Mutations in a nanobody against a YdhG-like domain-containing protein

The starting design was a 124-residue nanobody: QVQLQESGGGLVQAGGSLRLSCAASGRTFRLIYMGWFRQAPGKEREFVATVSTLTDKIVYADFVKGRFTLSRDNAKNMVYLQMNSLKPEDTAVYYCGASVKYRRDPTRNIYDYWGQGTQVTVSS

Its target was a bacterial YdhG-like domain-containing protein: MNPSQDKIESIDAYISQFPLDIQLILKKLRKVIKEAAPESSEKISYQMPTFVLNGNLVHFAAQKKHIGFYPTPSAIIAFEEALKDYKTSKGAIQFPFDKPIPYELVREIVLFRVAENKLK

Computed backbone of the complex, before any changes:
């Protein structure tokens, strides 16, 4: 048995593993997502905080120097103008810790994903 | 692909009212804005009003000054423009526009889909 078989099974447990300043960021991010998607449920998928509403909605993860936010490729395409100053890939956005996290943009993206999932 | 169909235009005397309707069909689940623009003869198409399908926030052009009210029926993918206190200068073709892209300024004439337009004529 691994002495540190600490499978993270909740967003609370995920957040608790980070330094306090990062925990504050992650807690606020979680709150913003839940406010935009109050009908969603939470789980851990791919070892990341995951929100579910008629399928996977969004994921996030804390990396060394940024938040990885995973709202799907459709959201990145739809919000490309607002995301022009952030590093993006097909399904991921990087929010650096050394800049303010754009919580209102996150809210808008999650609202888009809620609408998309509810109509599928 | 989204298709937009306007209706409700017509001839009305100054001071009168009209209600325009726009029905969206097709892949409407990705619409972020639906709104109204108008074009008078010899002028550029200008913004009238728009609503975010995400937040329900409505933005009006300054010239509206409370005379027009935009509303949305989310279940039917419809937007309506109630136009009151109409003036001859409101005479124009009114176009419904829709966007699948987030815009920092949704009042710009850069929407992705347009209807064919409906004529509004206000006689003095």
């Amino acid at each position: 048995m691994n002495p540190s078989q600490d499978k993270i099974e909740s967003i609370d447990a995920y957040i608790s593993q980070f330094p306090l300043d990062i925990q504050l960021i992650l807690k606020k991010l979680r709150k913003v997502i839940k406010e935009a998607a109050p009908e969603s449920s939470e789980k851990i998928s791919y070892q990341m905080p995951t929100f579910v509403l008629n399928g996977n909605l969004v994921h996030f993860a804390a990396q060394k120097k940024h938040i990885g936010f995973y709202p799907t490729p459709s959201a990145i395409i739809a919000f490309e103008e607002a995301l022009k100053d952030y590093k993006t890939s097909k399904g991921a956005i990087q929010f650096p810790f050394d800049k303010p996290i754009p919580y209102e943009l996150v809210r808008e993206i999650v609202l888009f994903r809620v609408a998309e999932n509810k109509l599928k | 692909q989204v298709q937009l169909q306007e209706s409700g235009g017509g001839l009305v005397q100054a001071g009168g009212s009209l209600r325009l309707s726009c029905a969206a069909s097709g892949r409407t689940f990705r619409l972020i804005y639906m709104g109204w623009f108008r074009q008078a003869p010899g002028k550029e198409r200008e913004f009238v009003a728009t609503v975010s399908t995400l937040t329900d926030k409505i933005v009006y052009a300054d010239f509206v000054k409370g005379r027009f009210t935009l509303s949305r029926d989310n279940a039917k993918n419809m937007v309506y423009l109630q136009m009151n206190s109409l003036k001859p200068e409101d005479t124009a073709v009114y176009y419904c526009g829709a966007s699948v892209k987030y815009r920092r300024d949704p009042t710009r004439n850069i929407y992705d889909y347009w209807g064919q337009g409906t004529q509004v004529t206000v006689s003095s």

The nanobody sat against a helical surface. With each chain numbered sequentially, its CDR1 laid F29 on target E116 and L119 and put R30 and I32 on target F112, R30 also forming a salt bridge with E116. In CDR2, L54 rested on target L111 and F112. CDR3 reached the target stretch from I77 to A82 through K101, Y102 and R104. All structures and changes in binding described here were computed, not measured. Each step mutated the parent, meaning the best design up to that point.

The L54P variant looked, in prediction, like a far worse binder than the parent. Leucine had rested on target L111 and F112, whereas the proline variant could not be placed reliably on the target. Proline may have removed a hydrophobic anchor, distorted CDR2, or both.

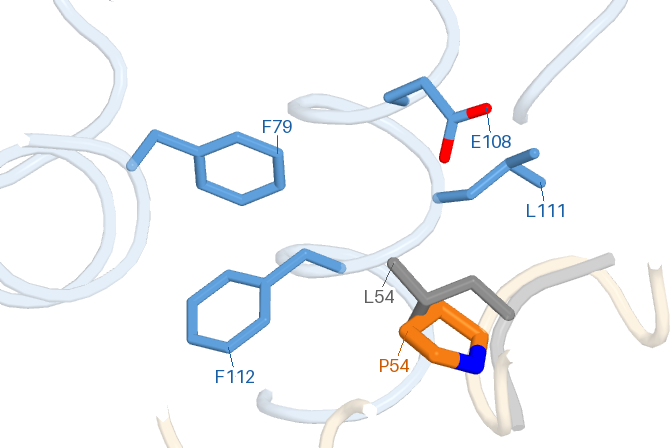
Binder L54P, with the old side chain in gray, the new one in orange, and target F79, E108, L111 and F112 in blue. Only one of the repeated predictions is pictured each time, with dashes for its possible hydrogen bonds; the text goes by what most predictions agree on, which may be fewer bonds.

With S52N, the nanobody was a stronger predicted binder than the parent. Serine had made no consistent contact from this CDR2 position, but asparagine hydrogen-bonded to target E108, probably because its longer amide side chain could reach the carboxylate. Elsewhere, binder I32, T55 and R104 settled against target F79, E108 and E81, respectively. S52N was carried forward.

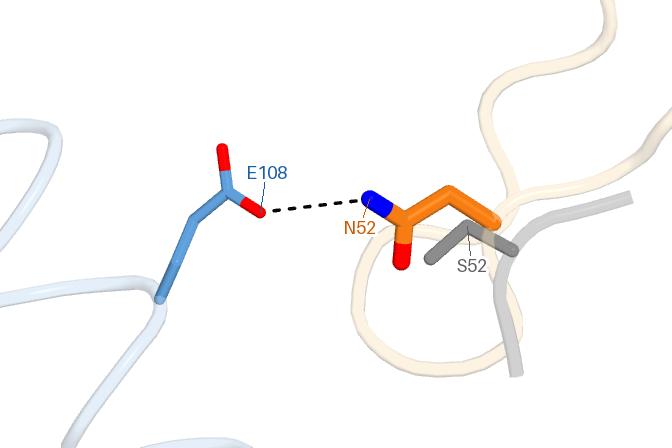
Binder S52N beside target E108.

After K101L, the binder was expected to lose affinity relative to the parent. Lysine had lain along target I77 and A78 and formed a salt bridge with E80. Leucine kept only A78, and binder R104 lost its hydrogen bond to the backbone of target E81. The position seemed to use both the reach and the charge of lysine, which stayed.

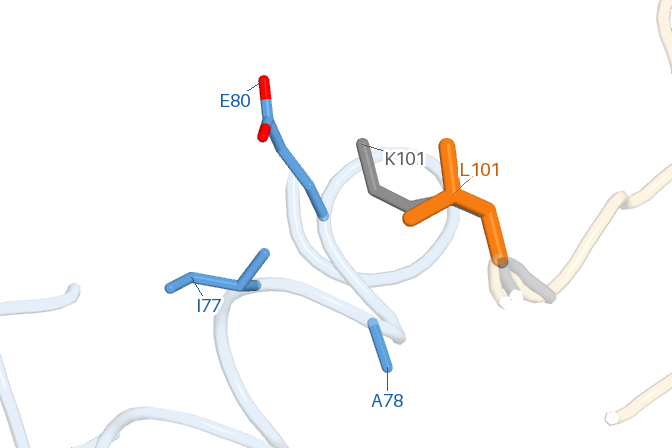
Binder K101L with target I77, A78 and E80.

R30S left modelled binding about the same. The salt bridge to target E116 disappeared, and serine only grazed target F112. That ion pair apparently gave little net benefit, as often happens when water competes for the charges. The mutation was not kept.

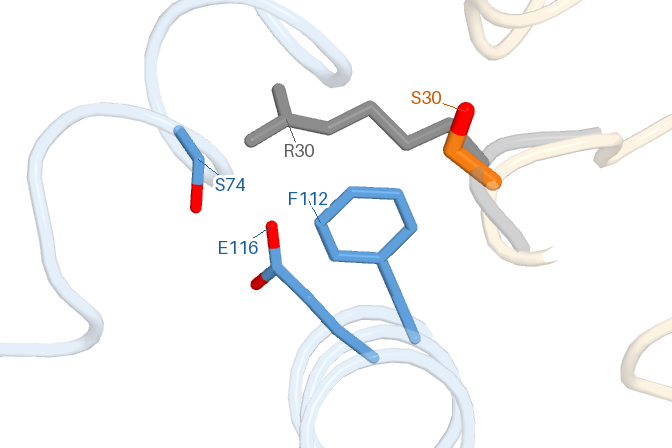
Binder R30S near target S74, F112 and E116.

The F29W variant was predicted to bind neither better nor worse than the parent. Phenylalanine had touched target E116 and L119, while the larger indole touched L119 and K120. Trading one neighbor for another seemed to be an even exchange, and F29 remained.

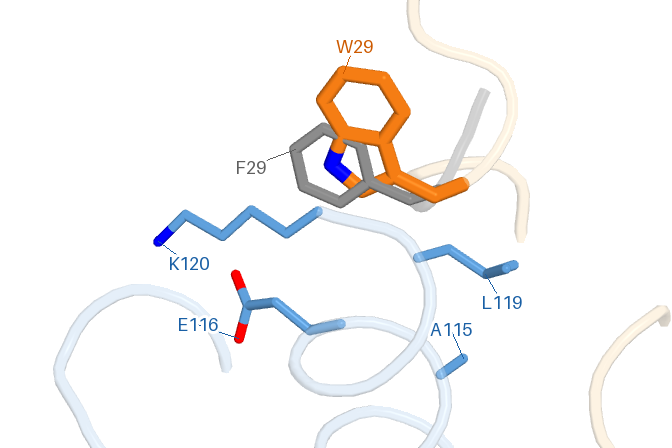
Binder F29W with target A115, E116, L119 and K120.

With R104W, the design was a weaker predicted binder than the parent. Arginine had leaned on target E81, with hydrogen bonds involving both its own backbone and that of E81. Tryptophan lay against target E81 and A82 without those bonds, suggesting that aromatic bulk was a poor substitute for polar contact here.

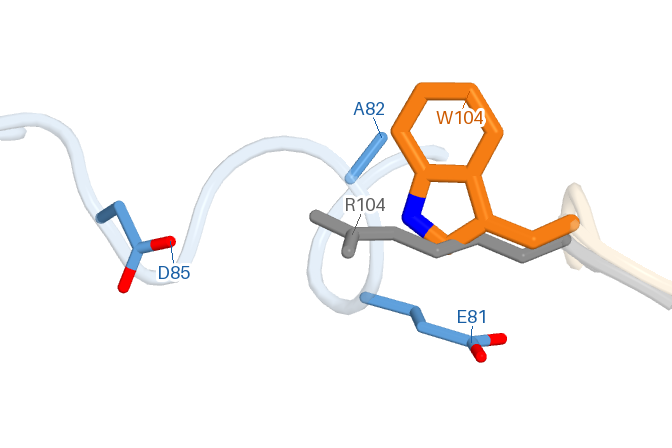
Binder R104W near target E81, A82 and D85.

After Y102L, computed affinity fell below that of the parent. Leucine preserved the backbone-to-backbone hydrogen bond with target A78 and the contacts with F79 and E108, but no longer reached A82. Binder K101 also came away from target I77. A broad ring probably covered this patch better than a smaller, branched side chain.

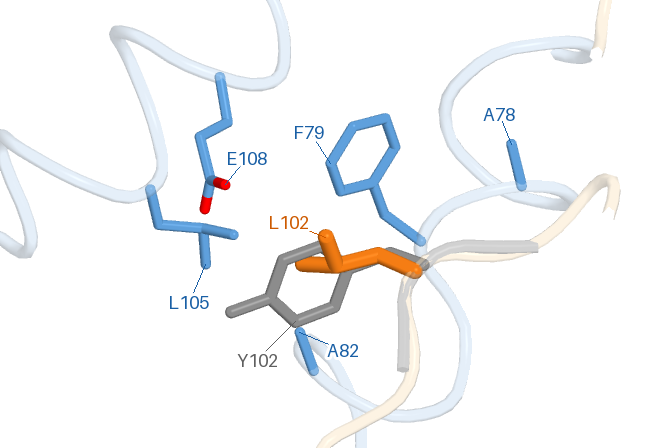
Binder Y102L among target A78, F79, A82, L105 and E108.

I32V made predicted binding much weaker. Isoleucine had spanned target F79 and F112, whereas valine reached only F112, and binder K101 again lost target I77. The large cost of removing one carbon suggested that bridging the two aromatic rings required a close hydrophobic fit.

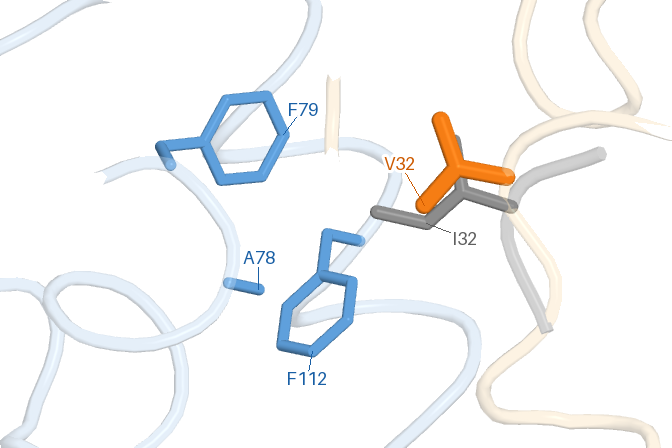
Binder I32V with target A78, F79 and F112.

The Y102W variant looked like a better binder than the parent in the predictions. Tryptophan retained the backbone bond to target A78 and the contacts with F79 and A82, extended onto E81, and hydrogen-bonded to E108, which tyrosine had only rested against. The indole offered a wider face and an NH donor, plausibly suiting a hydrophobic patch bordered by acids. Binder R103 gained a salt bridge with target E81, while R104 stopped leaning on that residue and bonding to its backbone. Y102W joined S52N in the parent.

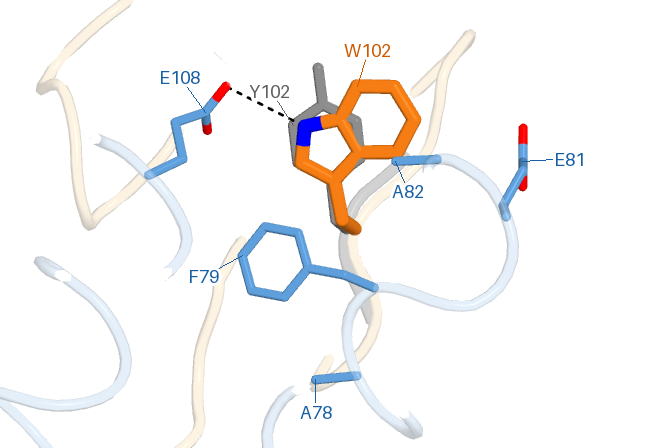
Binder Y102W among target A78, F79, E81, A82 and E108.

With L54V, the nanobody was a far weaker binder than the parent, as modelled. Valine still touched target L111 and F112, but binder N52 lost its hydrogen bond to target E108. The shorter, beta-branched side chain may have fitted less closely and shifted CDR2 enough to disturb that bond.

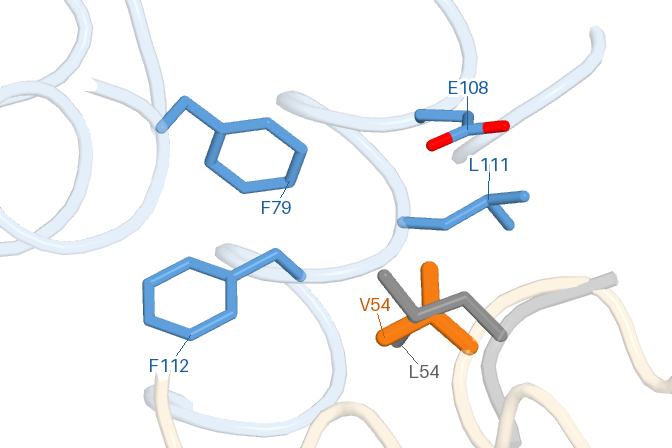
Binder L54V with target F79, E108, L111 and F112.

After R104K, expected affinity was on a par with the parent. Both residues hydrogen-bonded to target E81 through their own backbone, so the interaction survived the exchange of one flexible, positive side chain for another. Arginine was retained.

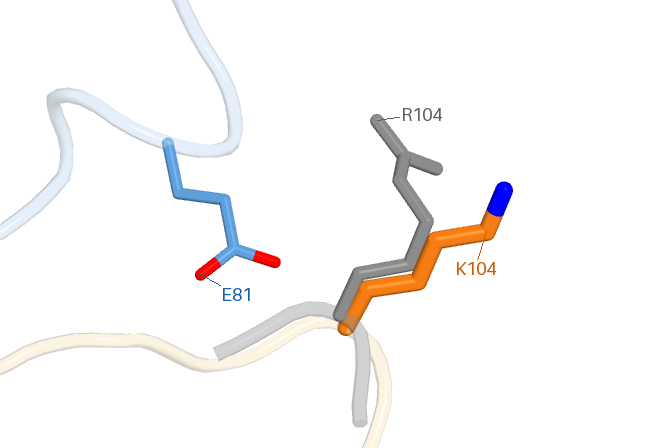
Binder R104K beside target E81.

N52T weakened modelled binding sharply. Threonine found no lasting contact, the hydrogen bond to target E108 vanished, and binder T55 lost touch with that glutamate too. Like the original serine, threonine carried a hydroxyl close to the backbone, which supported the idea that a donor here needed the reach of asparagine.

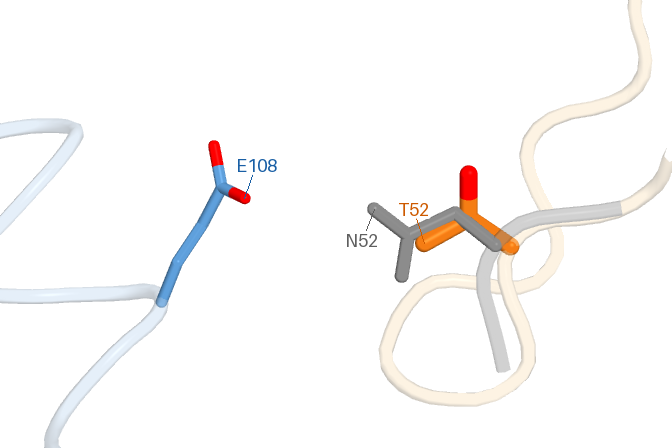
Binder N52T beside target E108.

The R30P variant was predicted to bind better than the parent. Arginine had touched target F112 and paired with E116. Proline gave up the salt bridge and nestled against F112, A115, E116 and L119, while binder F29 withdrew from E116 and L119. Binder K101 also shifted its packing from target I77 to E80. The compact ring probably suited this largely nonpolar helix face and may have stiffened CDR1. R30P was carried forward.

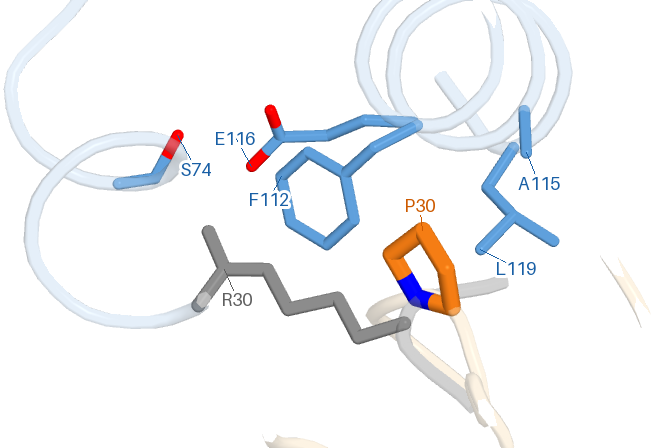
Binder R30P with target S74, F112, A115, E116 and L119.

With P30S, the design was a weaker predicted binder than its new parent. Serine merely brushed target F112, abandoning the patch that proline had covered. Binder F29 returned to target E116 and L119, and K101 moved back toward target I77. Since serine had earlier matched arginine, the benefit of proline seemed to come from the ring itself and not simply from removing the charge.

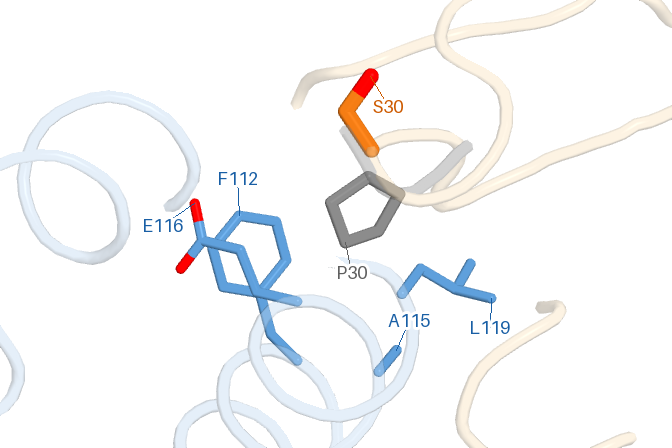
Binder P30S with target F112, A115, E116 and L119.

After W102L, the binder showed a loss in computed affinity relative to the parent. Leucine held the backbone bond to target A78 and the contact with F79, but lost E81, A82 and the hydrogen bond to E108. It had now fallen short of both tyrosine and tryptophan, pointing again to a preference for a large aromatic.

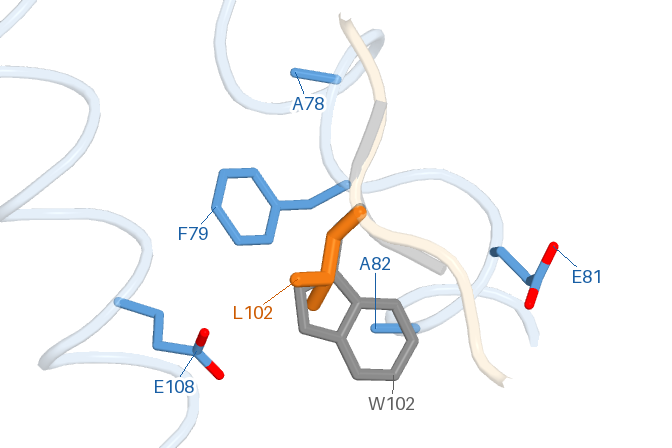
Binder W102L among target A78, F79, E81, A82 and E108.

F29Y made no appreciable difference to predicted binding. With proline next door, either ring only skimmed target L119, and the added hydroxyl found no partner on the target. Binder R27 gained a contact with L119 without evident benefit, and the parent was kept.

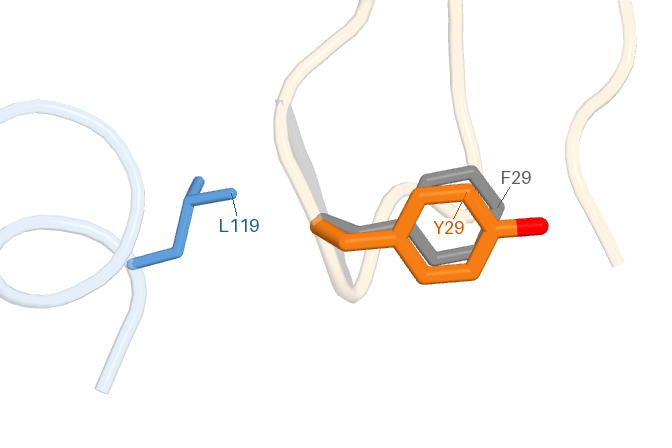
Binder F29Y beside target L119.

The best design was R30P/S52N/Y102W, which had a confidently modelled interface and was predicted to bind far better than the starting nanobody.

Its sequence was: QVQLQESGGGLVQAGGSLRLSCAASGRTFPLIYMGWFRQAPGKEREFVATVNTLTDKIVYADFVKGRFTLSRDNAKNMVYLQMNSLKPEDTAVYYCGASVKWRRDPTRNIYDYWGQGTQVTVSS

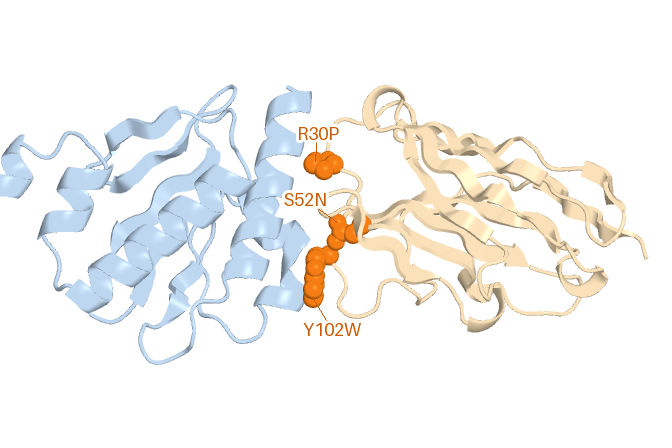
The whole final complex, with the target in pale blue, the binder in pale orange, and the R30P/S52N/Y102W side chains as orange spheres.

The predictions favored a binder that fitted closely over target F79, L111 and F112 and offered hydrogen bonds to target E108. Binder I32 and L54 supplied aliphatic side chains of suitable length, N52 supplied an amide that reached E108, and W102 combined a broad aromatic face with a bond to the same glutamate and a backbone bond to target A78. Binder P30 extended the nonpolar contact toward target A115 and L119.

Beside target E80 and E81, the favored design carried flexible, positive residues: K101 and R103 formed salt bridges, although R103 was never varied, and position 104 accepted arginine or lysine. Binder position 29 tolerated the aromatic swaps tried, and the salt bridge to target E116 was dispensable. In the binder, the predictions argued against valine at 32 or 54, proline at 54, short hydroxyl side chains at 52, serine in place of P30, leucine at 101 or 102, and tryptophan at 104. The largest predicted losses came at 32, 52 and 54, where even conservative mutations were costly.